# Recognition of a PqqD family protein by a minibinder

A tryptophan offers its broad indole ring from a strand of the target, a PqqD family protein from Microbacterium sp. BH-3-3-3. A 63-residue minibinder gathers helical side chains around this ring, pairs with another target strand and lays a loop against the target's helices.

Target sequence: MDMNSDHVLYKMAEIGWVRTGDVVYVTLPAQLRPFAVLQLSETGSAIWELVDGRRRISGIVAETARQWGIDEKDVADAVTSFADALVTQNVLGIRPE

Starting binder sequence: QNFIYILKDFPGKFVEDPEEIKKILNKIKEDFKKDPELLEEFKNKNPGPEGLKIMQKRLDSLQ

Computed backbone of the complex, before any changes:
């Protein structure tokens, strides 16, 4: 998947998710694998909450960096990896705008 | 490709153990009982009660 920082991430309509405490739990859409629950890490959960179908990947990077007090260049790879992984699993979608 | 293990370090982990899944789903149900604002937020962020039905169906399938 060729991720572009100008692309917009969105949550696929068929997933269920909830945040309780600092952790997001996601039920995955019909899958190639046995039933499972995706348990996001604390940082993964923070990125997840920023995926609103309107923010570009660059915007998610900027806001994650601001929230955690970290340089954007230190966050960009994590956001891109998050996006690539979850788009590959059909949990998130991506569009140019 | 499978879970590509992106969950090992940063984004999270893919929980496949039926007993852990049962614990997670029961915890979520208890948290909804304790925190009405959490339940309201869940309804607003998911397609209403369908997200809860999906989670409950997964719990029932483990029995």
């Amino acid at each position: 998947m060729d991720m572009n920082s100008d692309h917009v991430l969105y949550k696929m309509a068929e997933i269920g998710w909830v945040r309780t405490g600092d952790v997001v739990y996601v039920t995955l859409p019909a899958q190639l694998r046995p039933f499972a629950v995706l348990q996001l890490s604390e940082t993964g959960s923070a990125i997840w909450e920023l995926v609103d179908g309107r923010r570009r990947i660059s915007g998610i990077v900027a806001e994650t960096a601001r929230q955690w007090g970290i340089d954007e260049k230190d966050v960009a790879d994590a956001v891109t990896s998050f996006a690539d992984a979850l788009v590959t699993q059909n949990v998130l979608g991506i569009r140019p705008e | 490709q499978n879970f590509i293990y992106i969950l090992k370090d940063f984004p999270g982990k893919f929980v496949e153990d039926p007993e852990e899944i049962k614990k997670i789903l029961n915890k979520i149900k208890e948290d909804f009982k304790k925190d009405p604002e959490l339940l309201e937020e869940f309804k607003n962020k998911n397609p209403g009660p369908e997200g809860l039905k999906i989670m409950q169906k997964r719990l029932d399938s483990l029995q």

All structures and binding changes are computed, and none has been checked by experiment. Each trial mutates the working design, the best binder so far. Target residues are labelled as such; all others belong to the binder.

## Trial 1: p.Leu7Asn, p.Lys13Arg, p.Phe14Leu, p.Arg58Gln

These mutations together score above the start and are carried forward. On the binder's strand, Arg13 keeps the backbone pairing with target Gln39 and adds a hydrogen bond to it, a role that suits guanidinium. Leu14 retains target Leu28 and trades target Leu38 for Ala36. Loop residue Asn7 newly meets target Ser41, while Gln58 preserves the contacts with target Thr27 and Phe35. No mutation can be credited alone.

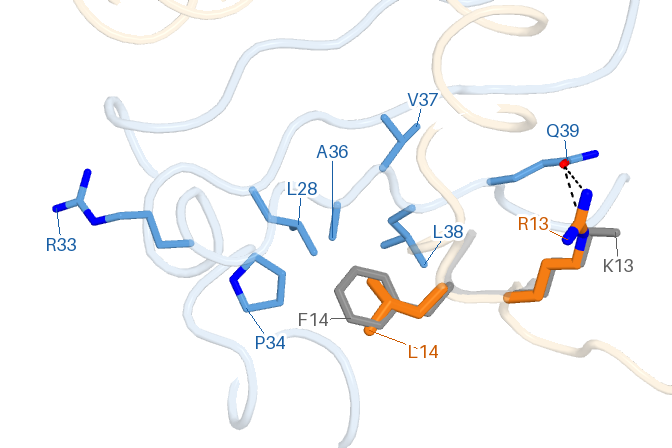
Mutations p.Phe14Leu and p.Lys13Arg near target Leu28, Ala36 and Gln39, with old side chains gray, new ones orange and target residues blue. Only one of the repeated predictions is pictured each time, with dashes for its possible hydrogen bonds; some don't hold up in repeat predictions, and the text doesn't count them.

## Trial 2: p.Phe3Ile, p.Tyr5Arg, p.Arg13Leu, p.Val15Ala

This set comes out far behind in the prediction. Previously, Phe3 lay against target Thr43, Trp68 and Ile70, Tyr5 had no lasting partner, and Arg13 and Val15 paired with the target's strand. The variant cannot be placed reliably, so its contacts offer no explanation.

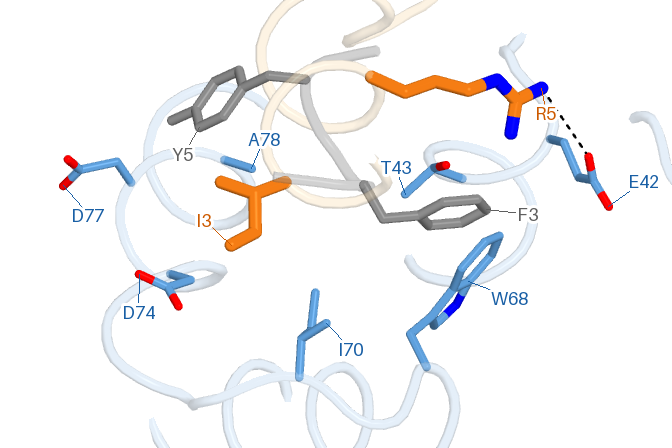
Mutations p.Phe3Ile and p.Tyr5Arg with target Thr43, Trp68 and Ile70.

## Trial 3: p.Ile6Tyr

Tyrosine at position 6 scores about level with the working design and is not adopted. Neither side chain engages the target consistently from this loop position.

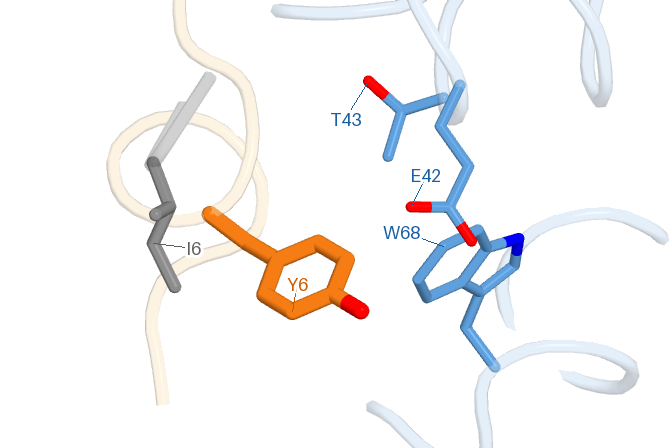
Mutation p.Ile6Tyr with target Glu42, Thr43 and Trp68.

## Trial 4: p.Phe10Leu, p.Glu16Gln, p.Lys27Asn, p.Phe42Leu

The combination is predicted to impair binding. Loop residue Phe10 occupies a largely hydrophobic pocket formed by target Thr43, Gly44, Ile47, Ala78 and Phe82; Leu10 instead meets target Leu38 as the binder repositions. In the second helix, position 42 leaves target Trp17 and Val18 for Arg19. Positions 16 and 27 have little contact to lose, so the missing aromatic rings are the likelier cause.

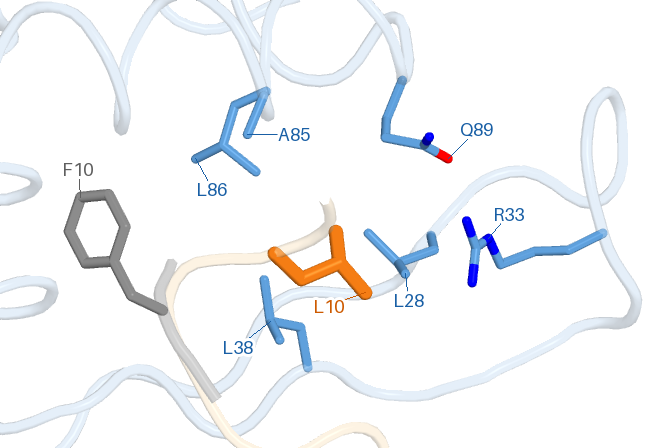
Mutation p.Phe10Leu near target Leu38, Ala85 and Leu86, with the old binder laid onto the new pose.

## Trial 5: p.Ile24Phe, p.Glu50Ile

This pair is expected to give a weaker binder. In the first helix, Phe24 keeps isoleucine's contact with target Tyr25 and also reaches target Thr20, which loses its hydrogen bond from Asp31. The ring may crowd this helix face, although Ile50 also gives up a faint contact with target Glu14.

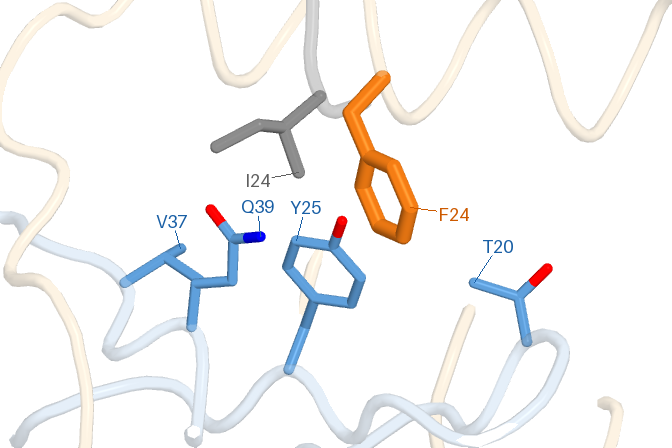
Mutation p.Ile24Phe with target Thr20 and Tyr25.

## Trial 6: p.Gly12His

Histidine at position 12 scores below the working design. Glycine only skims target residues 38 to 41, whereas histidine presses against target Leu38, Leu40 and Leu86. Meanwhile, Phe10 loses target Thr43, Gly44 and Ile47, suggesting that a side chain on this part of the strand unseats the preceding loop.

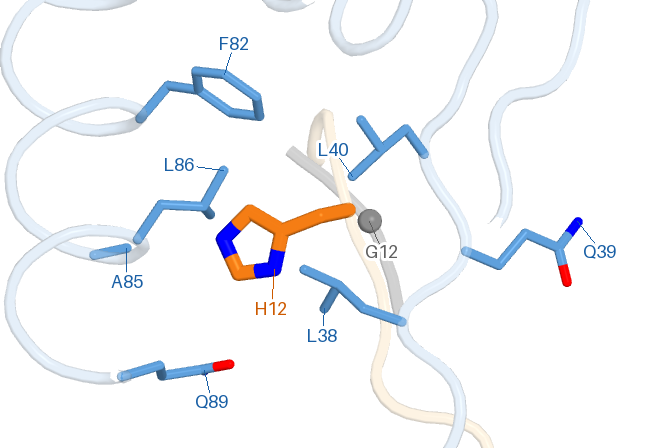
Mutation p.Gly12His with target Leu38, Leu40 and Leu86.

## Trial 7: p.Phe10Ser, p.Arg13Leu, p.Lys27Thr, p.Phe42Leu

By the model, this variant is less likely to bind. Small, polar Ser10 abandons the pocket, and Leu13 keeps only the backbone bond to target Gln39. Leu42 holds target Val18 but loses target Trp17, and Thr27 drops marginal contacts. Any of these losses could contribute.

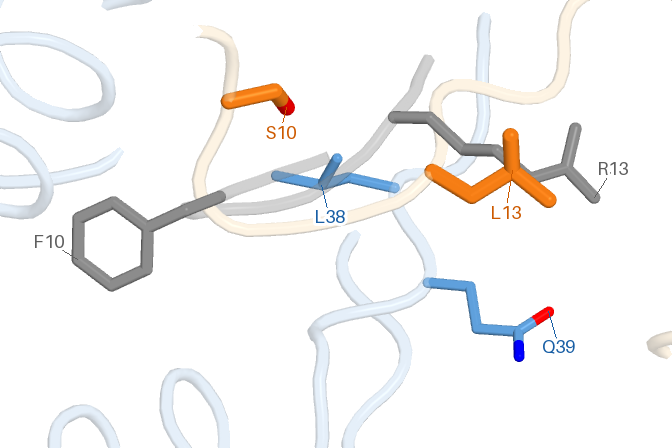
Mutations p.Phe10Ser and p.Arg13Leu with target Leu38 and Gln39, the old binder laid onto the new pose.

## Trial 8: p.Asn7His, p.Lys45Phe

The prediction puts this pair behind. Lys45, in the second helix, rests on target Trp17 and forms a salt bridge with target Glu49; uncharged Phe45 merely grazes both. Position 7 moves from target Ser41 to Glu42, and the binder settles differently, so the two effects cannot be separated.

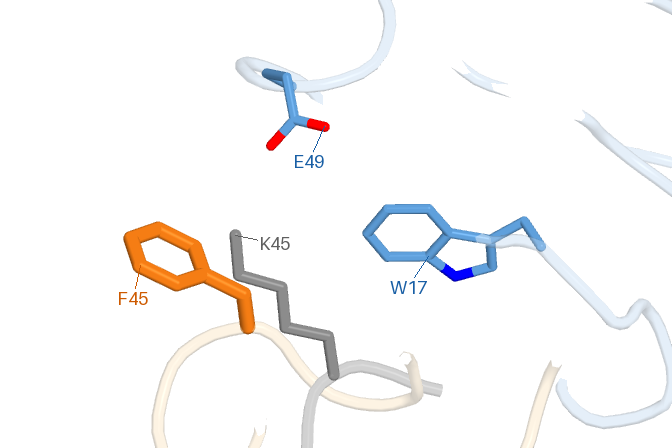
Mutation p.Lys45Phe with target Trp17 and Glu49.

## Trial 9: p.Ile28Trp, p.Lys45Val, p.Gly48Phe, p.Glu50Lys

Together these score below the working design. Trp28 covers target Val18 and Tyr25 as isoleucine does, but the bond from Asp31 to target Thr20 disappears, perhaps again through crowding. Val45 retains target Trp17 without the salt bridge. Positions 48 and 50 remain peripheral.

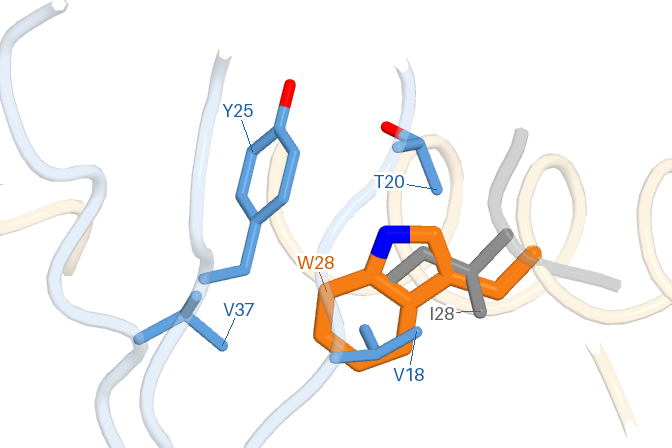
Mutation p.Ile28Trp with target Val18, Thr20 and Tyr25.

## Trial 10: p.Leu62Val

Valine at position 62 is predicted to improve binding greatly and joins the working design. Neither leucine nor valine holds a target contact from this position near the C-terminus. Elsewhere, Phe42 loses target Trp17 and Gln58 loses target Thr27. The contacts do not explain the gain.

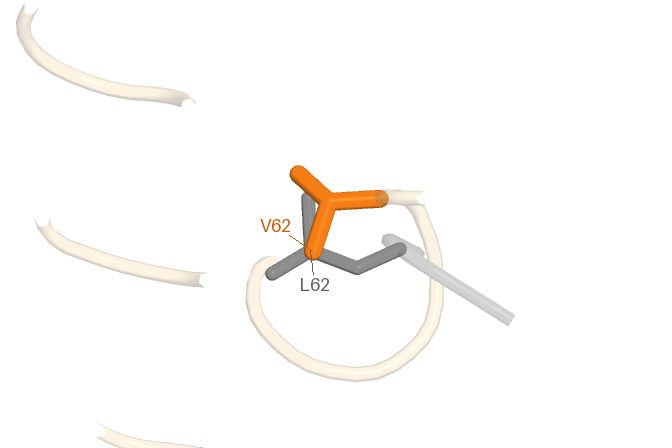
Mutation p.Leu62Val, with no target residue near enough to draw.

## Trial 11: p.Gly12Ile, p.Ile24Val, p.Gly51Thr, p.Leu52Met

A much weaker binder is expected from this set. Ile12 reaches target Leu38, Leu40, Phe82 and Leu86, but the binder moves and Phe10 loses the same pocket contacts as with His12. Val24 keeps target Tyr25, and positions 51 and 52 in the third helix make little contact before or after. Position 12 is the plausible cause, though not isolated here.

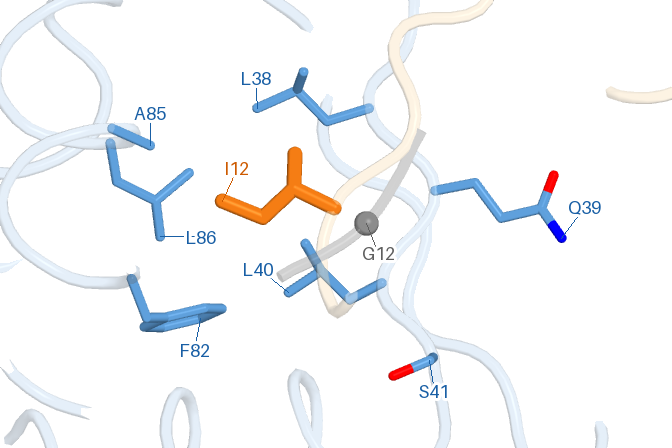
Mutation p.Gly12Ile with target Leu38, Leu40, Phe82 and Leu86.

## Trial 12: p.Phe10Tyr, p.Leu14Pro

This pair comes out behind in the prediction. Tyr10 hydrogen-bonds to the backbone of target Ala78 but loses target Gly44, Ile47 and Phe82, as though satisfying the hydroxyl costs nonpolar packing. Pro14 exchanges target Leu28 and Ala36 for Phe35, and proline's constrained backbone may also distort the strand.

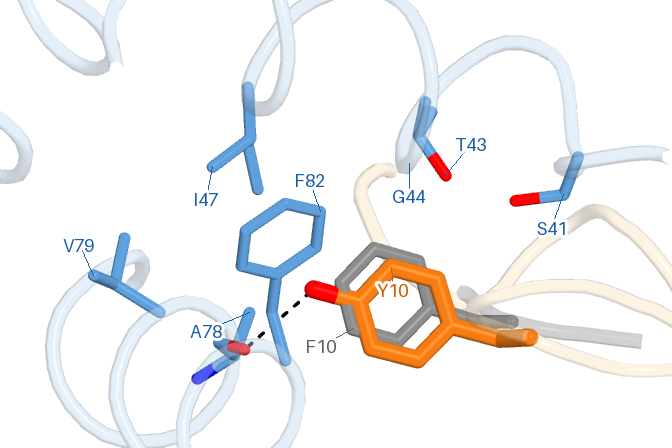
Mutation p.Phe10Tyr with target Thr43, Ile47, Ala78 and Phe82.

## Trial 13: p.Lys45Tyr

Tyrosine at position 45 scores far below the working design. Lys45 now lies on target Trp17 without the salt bridge, and Tyr45 keeps that packing and adds a backbone hydrogen bond. However, binder Leu38 loses target Val18, and Asn46 loses target Gly16. Lysine's slender, flexible chain may fit best here, but the contacts hardly explain so large a drop.

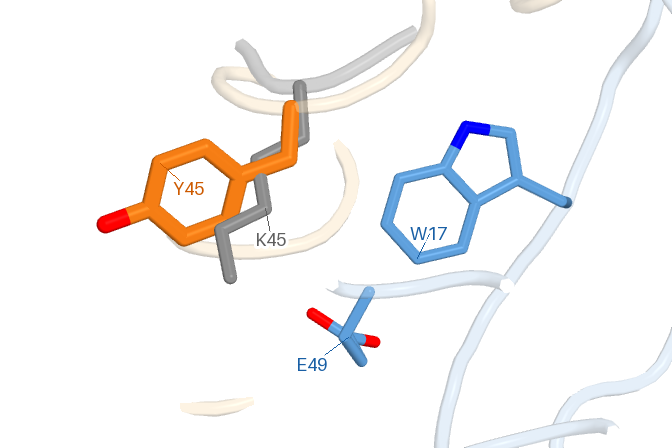
Mutation p.Lys45Tyr with target Trp17 and Glu49.

## Trial 14: p.Pro11Phe, p.Gly12His

The model makes this double mutant less likely to bind. Pro11 borders the pocket at target Phe82; Phe11 enters it while keeping the backbone bonds to target Ser41. Phe10 in turn loses target Gly44, Ile47 and Ala78, so the rings appear to compete. His12, already unfavorable alone, again meets target Leu38 and Leu40.

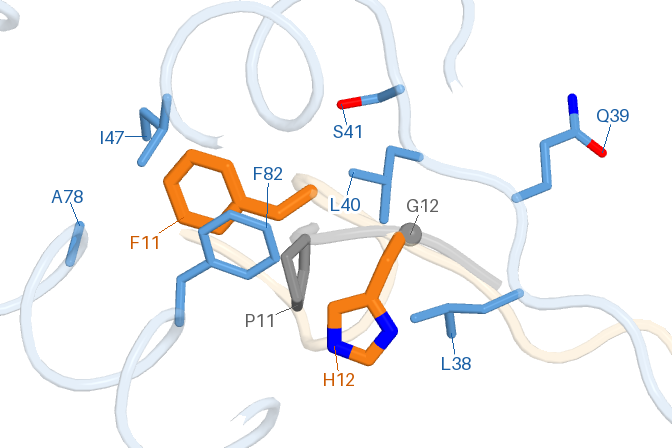
Mutations p.Pro11Phe and p.Gly12His with target Leu38, Ser41, Ile47 and Phe82.

## Trial 15: p.Asn26Arg, p.Ile54Thr

These mutations come out ahead in the prediction, and both are kept. Position 26 stays out of the interface, while Thr54 gains only a light touch on target Thr27 and Leu28. Farther away, Ile4 gains target Trp68 and Ile70, and Tyr5 forms a backbone hydrogen bond with target Thr43. The benefit may be indirect and cannot be assigned to either mutation.

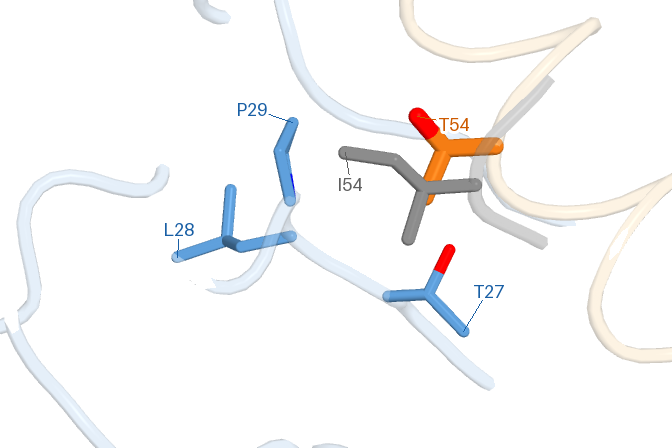
Mutation p.Ile54Thr with target Thr27, Leu28 and Pro29.

## Trial 16: p.Pro11Phe, p.Gly48Asp

This pair is predicted to impair binding. Where Pro11 touches target Phe82 and Ala85, Phe11 again extends into the pocket. Asp48 makes firmer contact with target Ala13 than glycine does. Ile4 loses target Trp68, Ile70 and Val75, which may outweigh both gains.

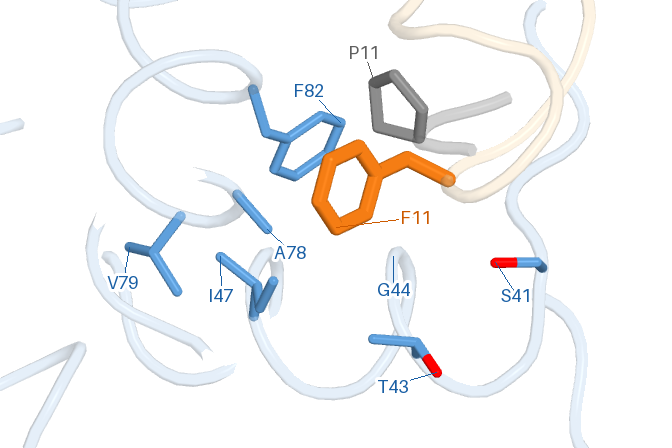
Mutation p.Pro11Phe with target Thr43, Ile47, Ala78 and Phe82.

## Trial 17: p.Gly12Val

With valine at position 12, the design is expected to be a weaker binder. Val12 adds packing against target Leu38, Leu40 and Phe82, yet Ile4 lets go of target Trp68, Ile70 and Val75. As with histidine and isoleucine, local gains seem to come at the loop's expense.

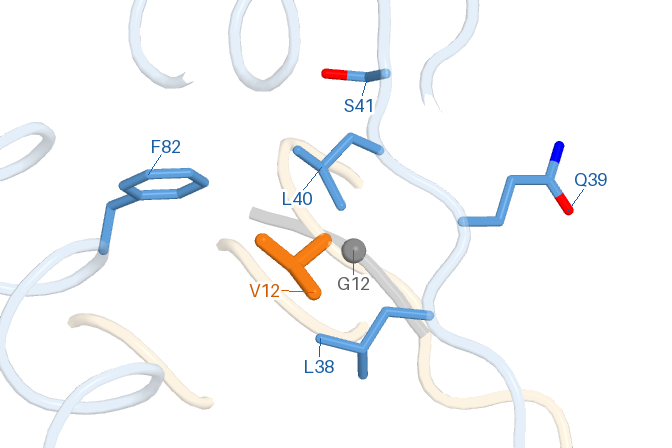
Mutation p.Gly12Val with target Leu38, Leu40 and Phe82.

## Trial 18: p.Ile6Tyr, p.Gly48Asp

The combination scores below the working design. Ile6 by now contacts target Ala78, whereas Tyr6 turns to target Thr43 and Trp68. Phe3 gains contacts and Ile4 loses its hydrophobic patch, suggesting an unfavorable loop rearrangement. Asp48, again against target Ala13, may share responsibility.

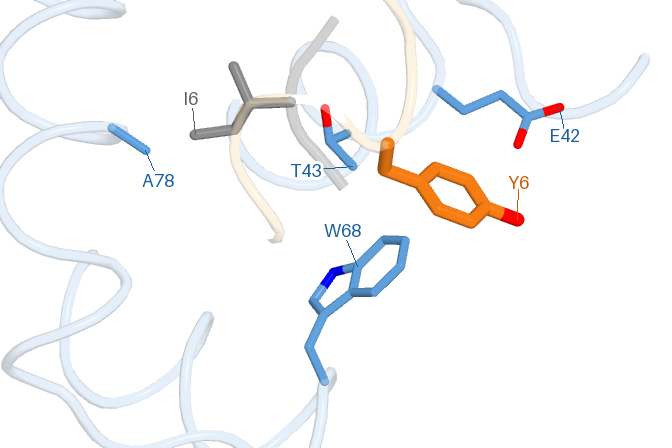
Mutation p.Ile6Tyr with target Thr43, Trp68 and Ala78.

## The resulting design

The best design is that of trial 15, which scores far above the start. It carries p.Leu7Asn, p.Lys13Arg, p.Phe14Leu, p.Asn26Arg, p.Ile54Thr, p.Arg58Gln and p.Leu62Val, and its interface is predicted with confidence.

Final binder sequence: QNFIYINKDFPGRLVEDPEEIKKILRKIKEDFKKDPELLEEFKNKNPGPEGLKTMQKQLDSVQ

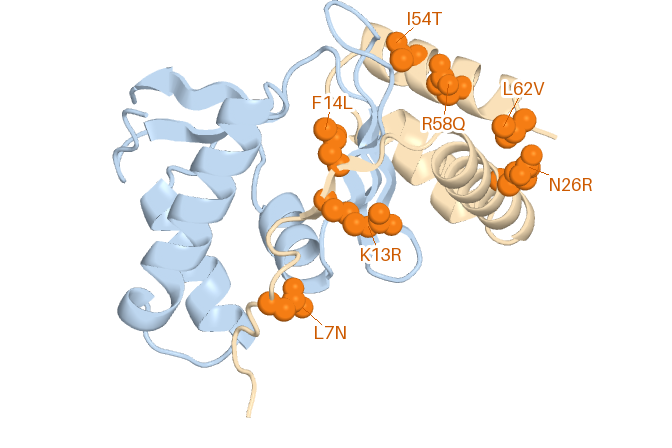
The whole final complex, with the target pale blue, the binder pale orange and side chains that differ from the start as orange spheres.

## What this target wants from a binder

The predictions favor phenylalanine at position 10, in the pocket around target Ile47, Ala78 and Phe82, followed by proline and glycine. Ile4 supplies aliphatic packing against target Trp68 and Ile70. The backbones of Pro11, Arg13 and Val15 pair with target Ser41, Gln39 and Val37, with arginine adding a side-chain hydrogen bond.

On the helices, the favored arrangement has medium-sized hydrophobic residues at 24 and 28 against target Tyr25, Asp31 bonded to target Thr20, and Lys45, Asn46 and Met55 around target Trp17. Valine is preferred at 62, for reasons the contacts do not reveal.

The clearest things to avoid are a side chain at 12 and tyrosine at 45. Replacing Phe10, or placing aromatic rings at 11, 24 or 28, is also disfavored, though tested only alongside other mutations. In these predictions, a new contact is seldom worthwhile if it displaces established ones.